The starting design was a 77-residue, four-helix minibinder modelled against the flagellar protein FliT from Clostridium beijerinckii.

Target sequence: MELYEYLDNYKEMTLQLISKVNEDNDINELLDQRAKILDEIKKINFYKEEINENKEVISIFELDKKLEILLKKKKAEVKKQIDIIRKNREARKKYNGINGNLKIFSAKG

Starting binder sequence: LEELKKAVENYNEEDDKKIDRMREFLKRLAKDPDLSPEERAEIRSLRKKAANVSSKPMRKFVENTKEAIELLGPPSQ

Computed backbone of the complex, before any changes:
Amino acid sequence: MELYEYLDNYKEMTLQLISKVNEDNDINELLDQRAKILDEIKKINFYKEEINENKEVISIFELDKKLEILLKKKKAEVKKQIDIIRKNREARKKYNGINGNLKIFSAKG
Amino acid sequence: LEELKKAVENYNEEDDKKIDRMREFLKRLAKDPDLSPEERAEIRSLRKKAANVSSKPMRKFVENTKEAIELLGPPSQ
């Protein structure tokens, strides 16, 4: 149960998170598992100045940045696509209303 | 690191709550019997995509990342 074993597990879980987000698969459980790894790391005493320059830690933060960018991109895509759906339904509603009024006028007899 | 730190520090939960409301809209829309097969498939795909950027997983990601930065990152200024 060395610090570096926990860091490697955290890195692997971050890679799996990126994969799951790309596949639109649920990430909640994996996020919980990753959080538990941090809880274990908290129990270990280490010098932060030495660990923050460690190559594994640097790689972890690089992957977390990639994950953050991916989530931000997905959020923007979702907002845009939902807004398009909302606008199309509003346009359809206006069209149906016009057609209903025309039918009433056409039935003037 | 600094970009990641800024991103999670500037995290706005109101934006994720908007996603939650959009997911509710999609849920109600999915029950519309007048949807074409293409429209229904699009809604199904969007609901899956939106699930990972909703408030619950985003909060977990942000809190977890802040904690990792505090624990493993450089000392704060």

All structures here were computed, and each sequence change was judged by how a prediction rated the interface, not by measurement.

Binder helices 2 and 3 lay along the target helix that carries K75, V78, K79, I82 and R86, combining nonpolar contacts with salt bridges. Binder helix 4 ran past target I27, L31 and L38, ending with binder L72 among target L7, F46 and F61. Helix 1 rested near target K65 and E68. Every mutation below was made in the binder and compared with the baseline, the best design up to that point.

## Trial 1

L46N+P74Y left predicted affinity about the same. In binder helix 3, L46 had rested against target Q81 and I82, which the polar asparagine only grazed. Binder Y74 kept the proline's contact with target N52. Binder L26 gained target I85, perhaps offsetting the looser fit, and the baseline stayed.

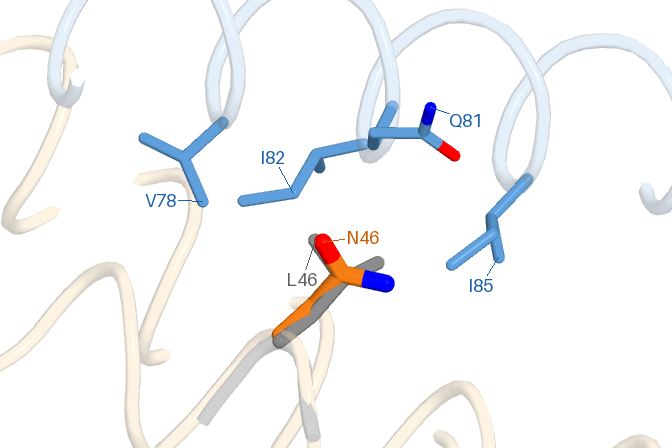
L46N beside target V78, Q81, I82 and I85, with the old side chain gray, the new one orange and target residues blue. Throughout, dashed lines are the polar contacts of just the one model drawn; a bond that most other predictions lack is treated as absent in the text.

## Trial 2

D15G+I43V+N52G+K60L was disfavored by the calculation. Binder D15 gave up salt bridges to target K75 and K79, and binder N52 its hydrogen bonds to the backbone of target N25 and I27. Binder L60 still touched target N28 and L31 but could not keep the lysine's hydrogen bond to N28 or salt bridge to D32. Position 43 was peripheral. The combined loss of polar pairings probably explained the decline.

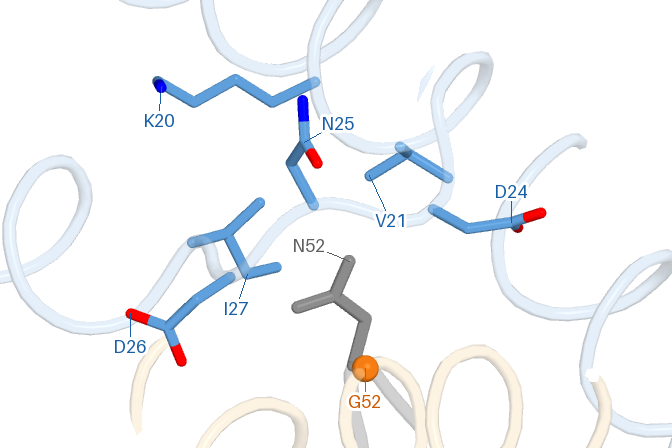
N52G with target K20, V21 and D24 to I27.

## Trial 3

I19V+F25R+L26F+A50P underperformed in silico. Binder V19 no longer reached target K75, binder R25 left target I82 and R86, and binder P50 lost target V78. The larger F26 extended to target I85 and R86, without rescuing the set. Arginine facing an arginine-rich surface and proline within a helix were both plausible liabilities, though neither was tested alone.

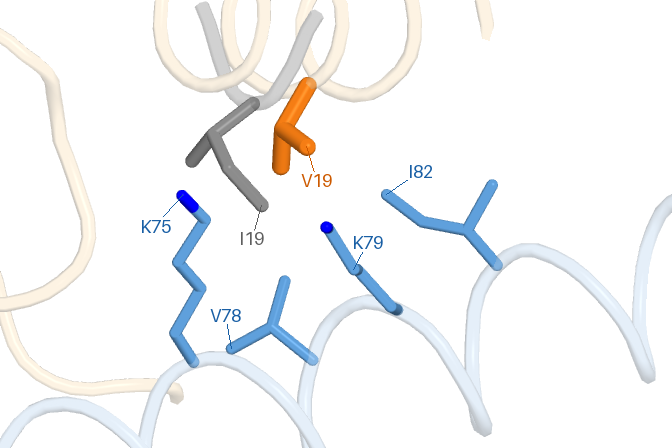
I19V with target K75, V78, K79 and I82.

## Trial 4

M22G+N64S was favored by the calculation and became the baseline. Binder M22 had lain against target K79 and I82, whereas glycine made only glancing contact. In helix 4, serine kept the asparagine's hydrogen bond to target R34 while dropping target A35. Binder L46 and V53 both gained target V78, and binder F25 shifted from target I82 to I85. Smaller side chains may have let the helices settle differently, but the credit belonged to the pair.

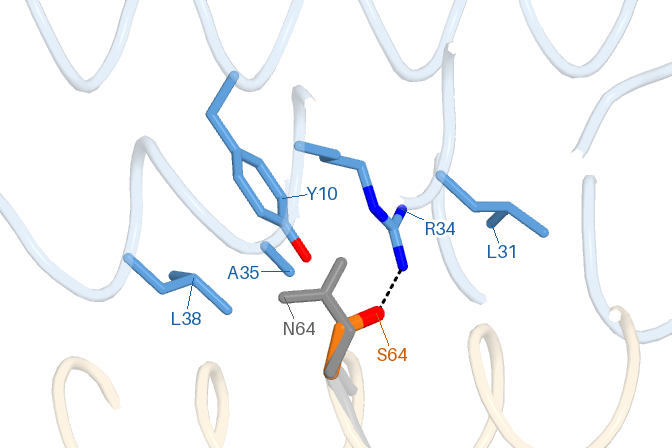
N64S with target Y10, L31, R34, A35 and L38.

## Trial 5

K56R+E70D made no appreciable difference to predicted binding and was not kept. Both helix 4 swaps preserved charge. Binder position 56 still only brushed target N28, and position 70 still hydrogen-bonded to target K48 through its backbone, which should depend little on side-chain length.

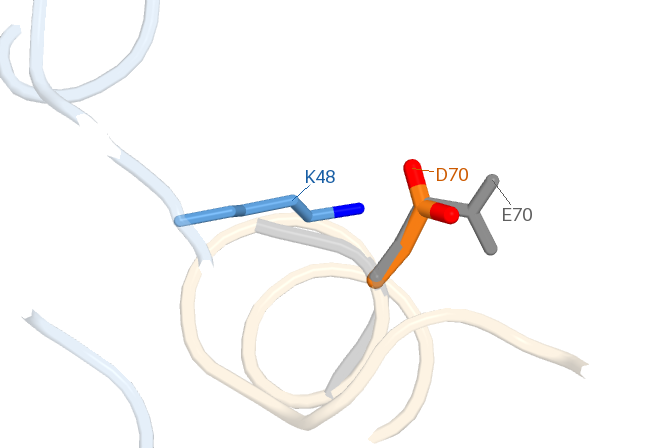
E70D beside target K48.

## Trial 6

A7K+A68F+G73I+P74S performed on a par with the baseline in silico. Binder A68 had touched only target L38, while phenylalanine also reached target Y10, V57, I60 and F61, a largely hydrophobic pocket suited to a ring. Meanwhile binder K7 lost target E68, and positions 73 and 74 ended up without steady contact. Gains and losses may have cancelled, and the set was dropped.

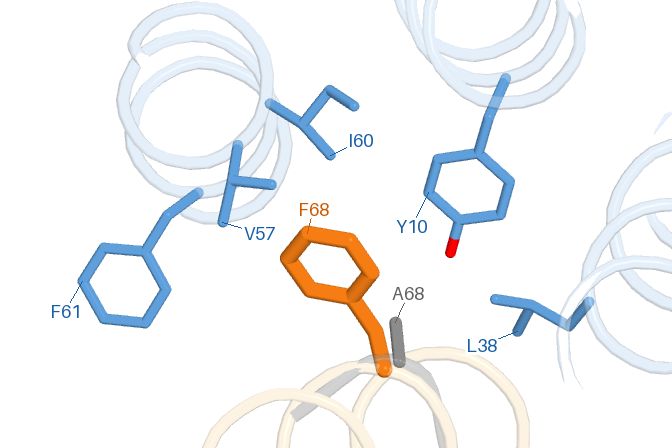
A68F among target Y10, L38, V57, I60 and F61.

## Trial 7

Predicted affinity was lower with E3K+E42R+A50M+L72A. Binder L72 had nestled among target L7, F46 and F61, but alanine touched only I51 and F61, probably leaving that hydrophobic site underfilled. Binder K3 placed a positive charge against target K65, and binder R42 lost the glutamate's contact with target F105. Binder M50 kept target V78. Several of these changes could have contributed.

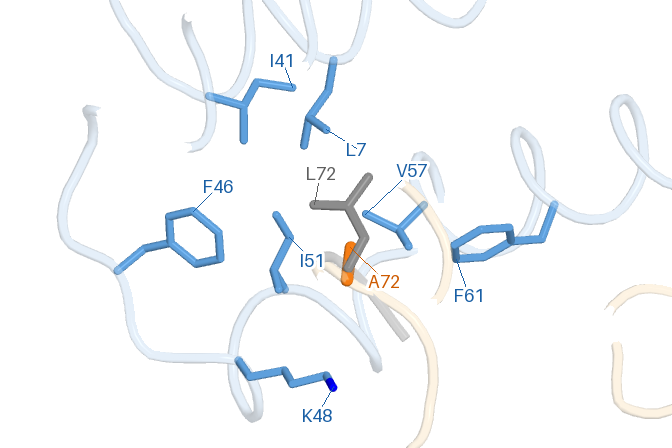
L72A with target L7, I41, F46, K48, I51, V57 and F61.

## Trial 8

K49R+V53A was computed to be roughly neutral, so the baseline stood. Binder R49 stayed against target D24, left the like-charged target K74 and hydrogen-bonded to target Q81. Binder V53 had spanned target L71, K74, K75 and V78, of which alanine kept only K75. Better polar contacts at one position may have paid for poorer packing at the other.

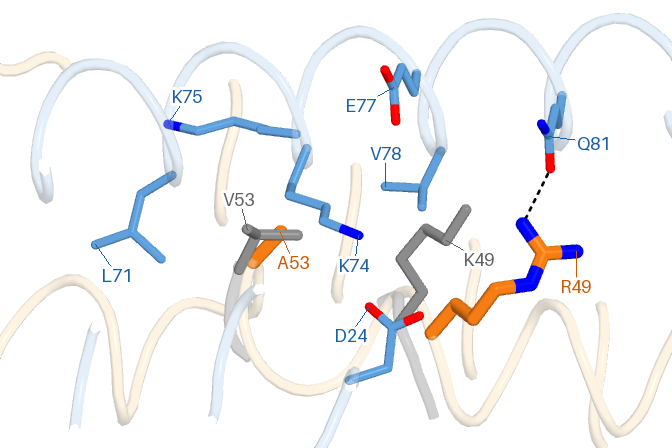
K49R and V53A with target D24, L71, K74, K75, E77, V78 and Q81.

## Trial 9

R21H+F25V+E42P+K49H gave weaker predicted binding. Binder F25 had covered target I85, R86 and R89, while valine scarcely reached R89, and the salt bridge from binder D32 to that arginine disappeared. Binder P42 still touched target F105 but may have strained helix 3. Position 21 had little contact to lose, and a new hydrogen bond from binder H49 to target D24 did not compensate.

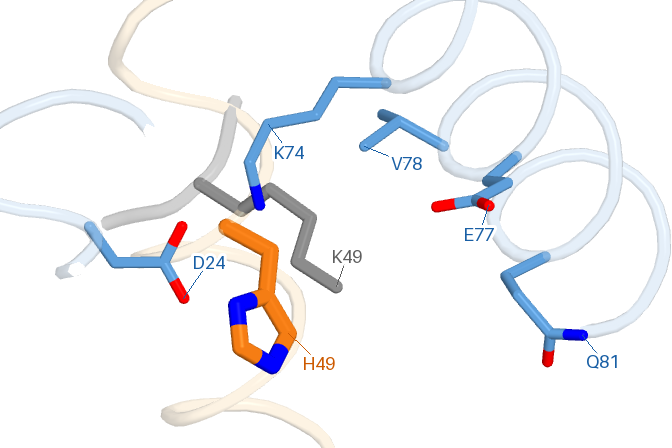
K49H with target D24, K74, E77, V78 and Q81.

## Trial 10

F25S+L29F+L71F+L72I was computed to be unfavorable. Binder S25 surrendered nearly all of the ring's contacts, although binder F29 added target I85 alongside R89. At the end of helix 4, binder F71 kept target K42 but lost L38, and binder I72 exchanged target F46 for I51. The side chains at 71 and 72 remained hydrophobic, so shape may have mattered there, as well as the lost coverage at 25.

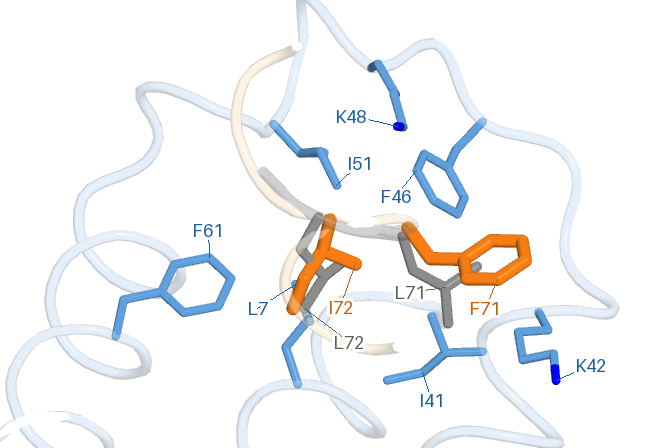
L72I and L71F with target L7, I41, K42, F46, K48, I51 and F61.

## Trial 11

With I19V+E42Q, predicted affinity was essentially unchanged, and neither mutation was kept. The shorter binder V19 lost target V78 but held K75 and K79, while binder Q42 let go of target F105. Those lost contacts seemed dispensable, which suggested that I19V was not the main liability in trial 3.

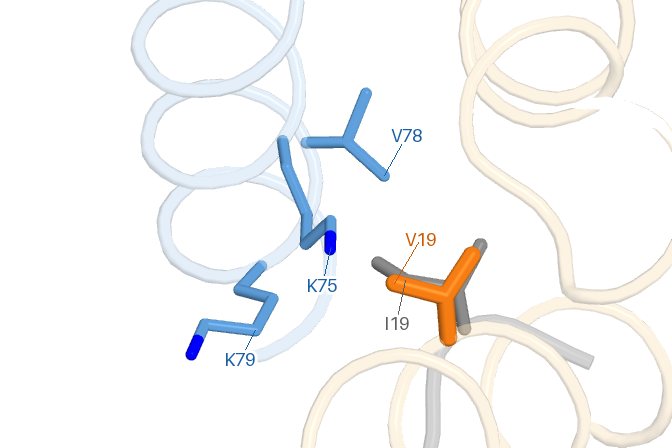
I19V with target K75, V78 and K79.

## Trial 12

F25E+S55L+T65I+G73A outperformed the baseline in silico and replaced it. Binder E25 traded the ring's broad contact for a salt bridge to target R86, a natural match for this basic stretch. Binder I65 gave up a hydrogen bond to target R34 and leaned on target D64. Binder A73, unlike the loosely placed glycine, touched target F61 and made a backbone hydrogen bond to target K48. Position 55 stayed off the interface. No variant isolated the source of the gain.

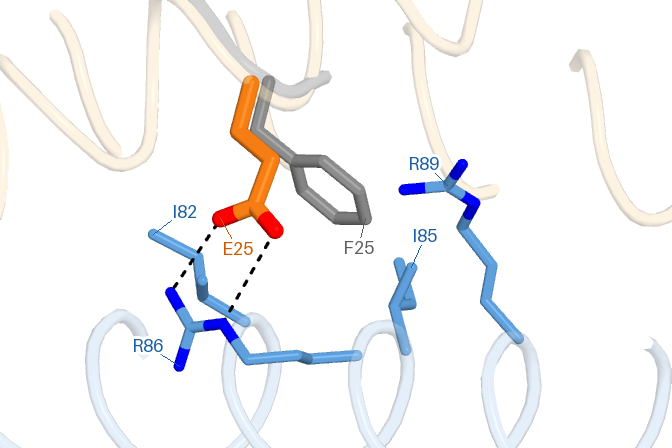
F25E with target I82, I85, R86 and R89.

## Trial 13

E14K+R23M+E25W+E70K was neither favored nor disfavored, leaving the baseline in place. Binder W25 replaced the salt bridge with contact across target I82, I85 and R86, suggesting that a large ring was another way to serve this site. Positions 14 and 23 had no steady partners. Binder K70 kept the backbone hydrogen bond to target K48 despite the reversed charge.

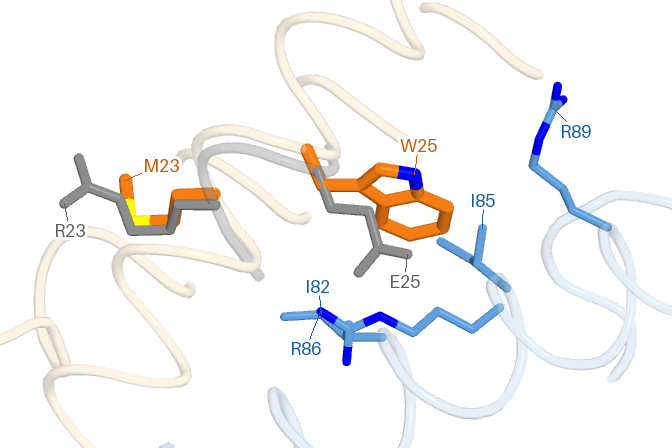
E25W and R23M with target I82, I85, R86 and R89.

## Trial 14

Predicted binding was far weaker for L46M+L72A. In the baseline, binder L46 met target V78, Q81 and I82, and binder L72 met target L7, I51 and F61. The variant could not be placed reliably, so its contacts were unknown. Altering two distant hydrophobic anchors together may have been too much, since L72A had still allowed a modelled complex in trial 7.

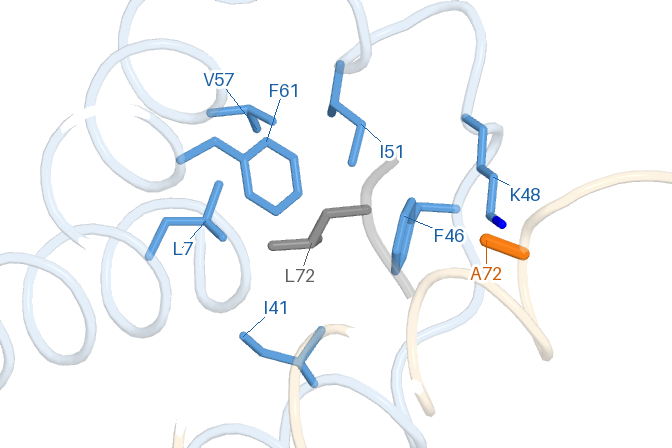
L72A, laid onto the earlier design's pose, with target L7, I41, F46, K48, I51, V57 and F61.

## Trial 15

The calculation disfavored E25Q+A68W. Binder Q25 reduced the salt bridge with target R86 to a hydrogen bond. Binder W68 reached beyond target L38 to L7, Y10, I41, V57 and F61, and hydrogen-bonded to Y10. Elsewhere, binder F61 lost target L31 and binder I65 lost target D64. The bulky ring may have displaced helix 4, or the missing charge may have outweighed the filled pocket.

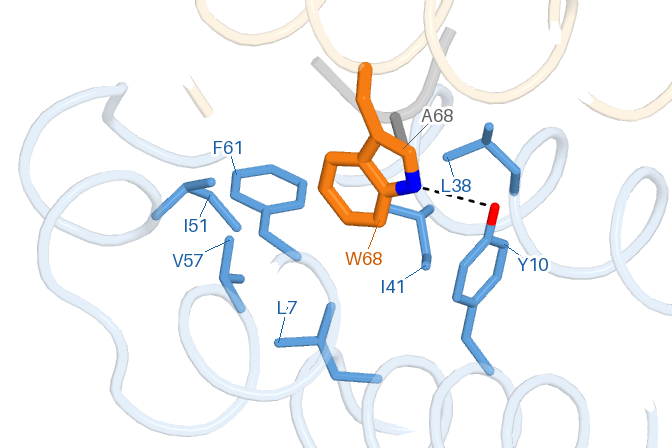
A68W among target L7, Y10, L38, I41, I51, V57 and F61.

## Trial 16

K48E+V53A underperformed by a wide margin in silico. Binder K48 had only skimmed target D24 and N25, and glutamate made no steady contact. Binder A53 kept target K74 but lost K75 and V78, while binder N52 lost its hydrogen bond to target N25. V53A had been tolerated alongside K49R on an earlier baseline, so repulsion between the new glutamate and the acidic target loop may have contributed. The contacts did not fully explain so large a drop.

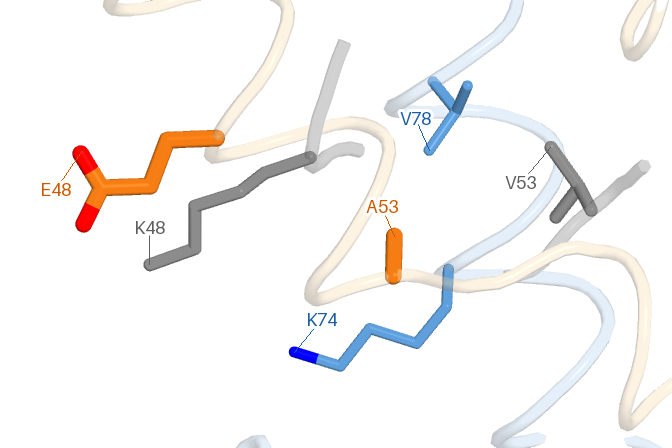
V53A and K48E with target K74 and V78, the old binder laid onto the new pose.

## Trial 17

A7Y+G22Q had much lower predicted affinity, and no dependable binding geometry emerged. Binder A7 had sat against target E68, and binder G22 just within reach of target I82. Either larger side chain might have crowded the interface. However, lysine at 7 and methionine at 22 had both been accommodated in earlier designs, so size alone was an incomplete explanation.

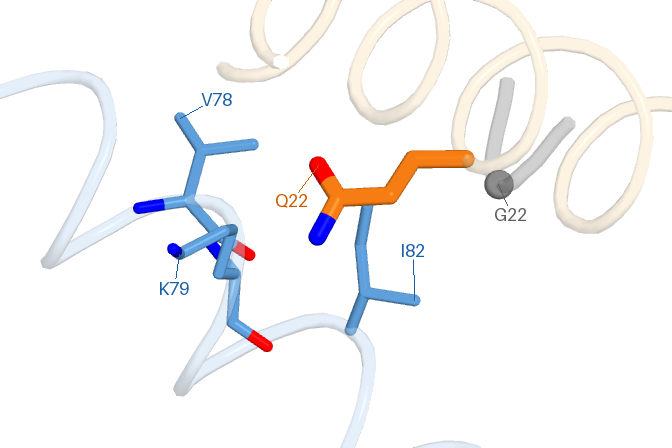
G22Q, laid onto the earlier design's pose, with target V78, K79 and I82.

## Trial 18

D15Y+N52H+P57L+F61V was strongly disfavored by the calculation. Binder Y15 lay against target K75 and K79 but gave up the salt bridge to K79. Binder H52 moved to target D24, abandoning the hydrogen bonds to the backbone of target N25 and I27. Binder L57 added target N28 to I27, while binder V61 lost the ring's contacts with target L67 and E68. As in trial 2, replacing D15 and N52 accompanied a decline, here perhaps deepened by the smaller core residue.

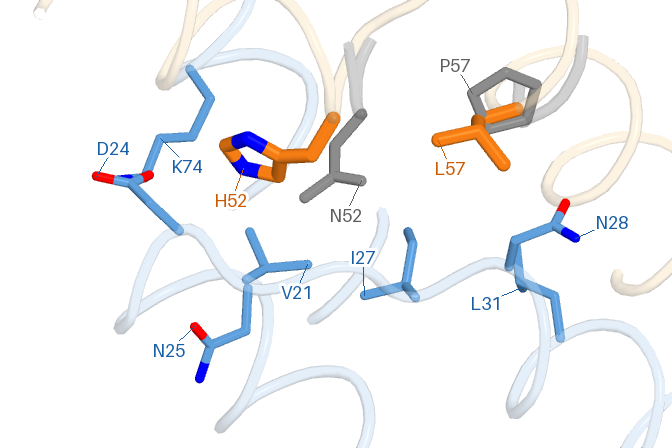
N52H and P57L with target V21, D24, N25, I27, N28, L31 and K74.

## Trial 19

G22A+A73R was computed to be highly unfavorable, and its placement was too uncertain to read contacts from. Binder G22 had lain near target I82, and binder A73 against target F61 and K48. Arginine would bring bulk and positive charge beside that lysine. This was also another steep fall involving G22, though neither replacement of that glycine was tested alone.

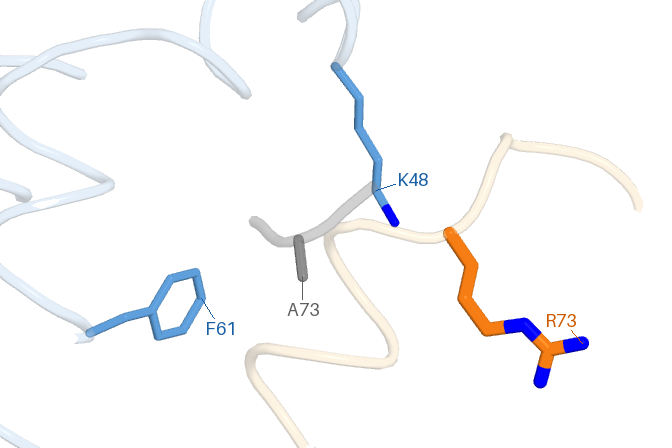
A73R, laid onto the earlier design's pose, with target K48 and F61.

## The final design

The best design was that of trial 12, carrying M22G+F25E+S55L+N64S+T65I+G73A. Its modelled interface was confident, and its predicted affinity was higher than that of the start.

Final binder sequence: LEELKKAVENYNEEDDKKIDRGREELKRLAKDPDLSPEERAEIRSLRKKAANVSLKPMRKFVESIKEAIELLAPPSQ

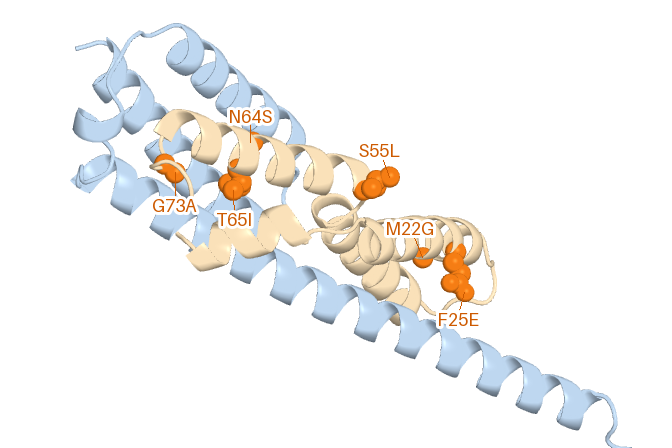
The final complex, with the target pale blue, the binder pale orange and side chains that differ from the start as orange spheres.

The predictions favored a binder with hydrophobic anchors in several separate places. Binder L46 and V53 covered the area around target V78, and binder L26 met target I82 and I85. The ring of binder F61 lay among target L31, L67 and L71, while binder leucines 71 and 72 occupied the region of target L7, L38, I41, I51 and F61.

Around these anchors, the favored design set acidic side chains against the target's basic helix: binder D15 to K79, D16 to K75, E25 to R86 and E39 to R92. Position 25 did best in designs with glutamate or a large aromatic residue. Binder N52 supplied hydrogen bonds to the target backbone at N25 and I27, binder K60 paired with target N28 and D32, and binder S64 with target R34. Glycine at 22 and alanine at 73 completed the preferred combination.

Because mutations came in groups, the warnings apply to combinations. The calculations disfavored sets that shrank binder F61 or L72, replaced D15 and N52, introduced proline into helix 3, put an acid at binder position 48, or enlarged G22 together with A7 or A73. Filling the pocket beside binder A68 with an aromatic ring added contacts but brought no predicted gain in the combinations tried.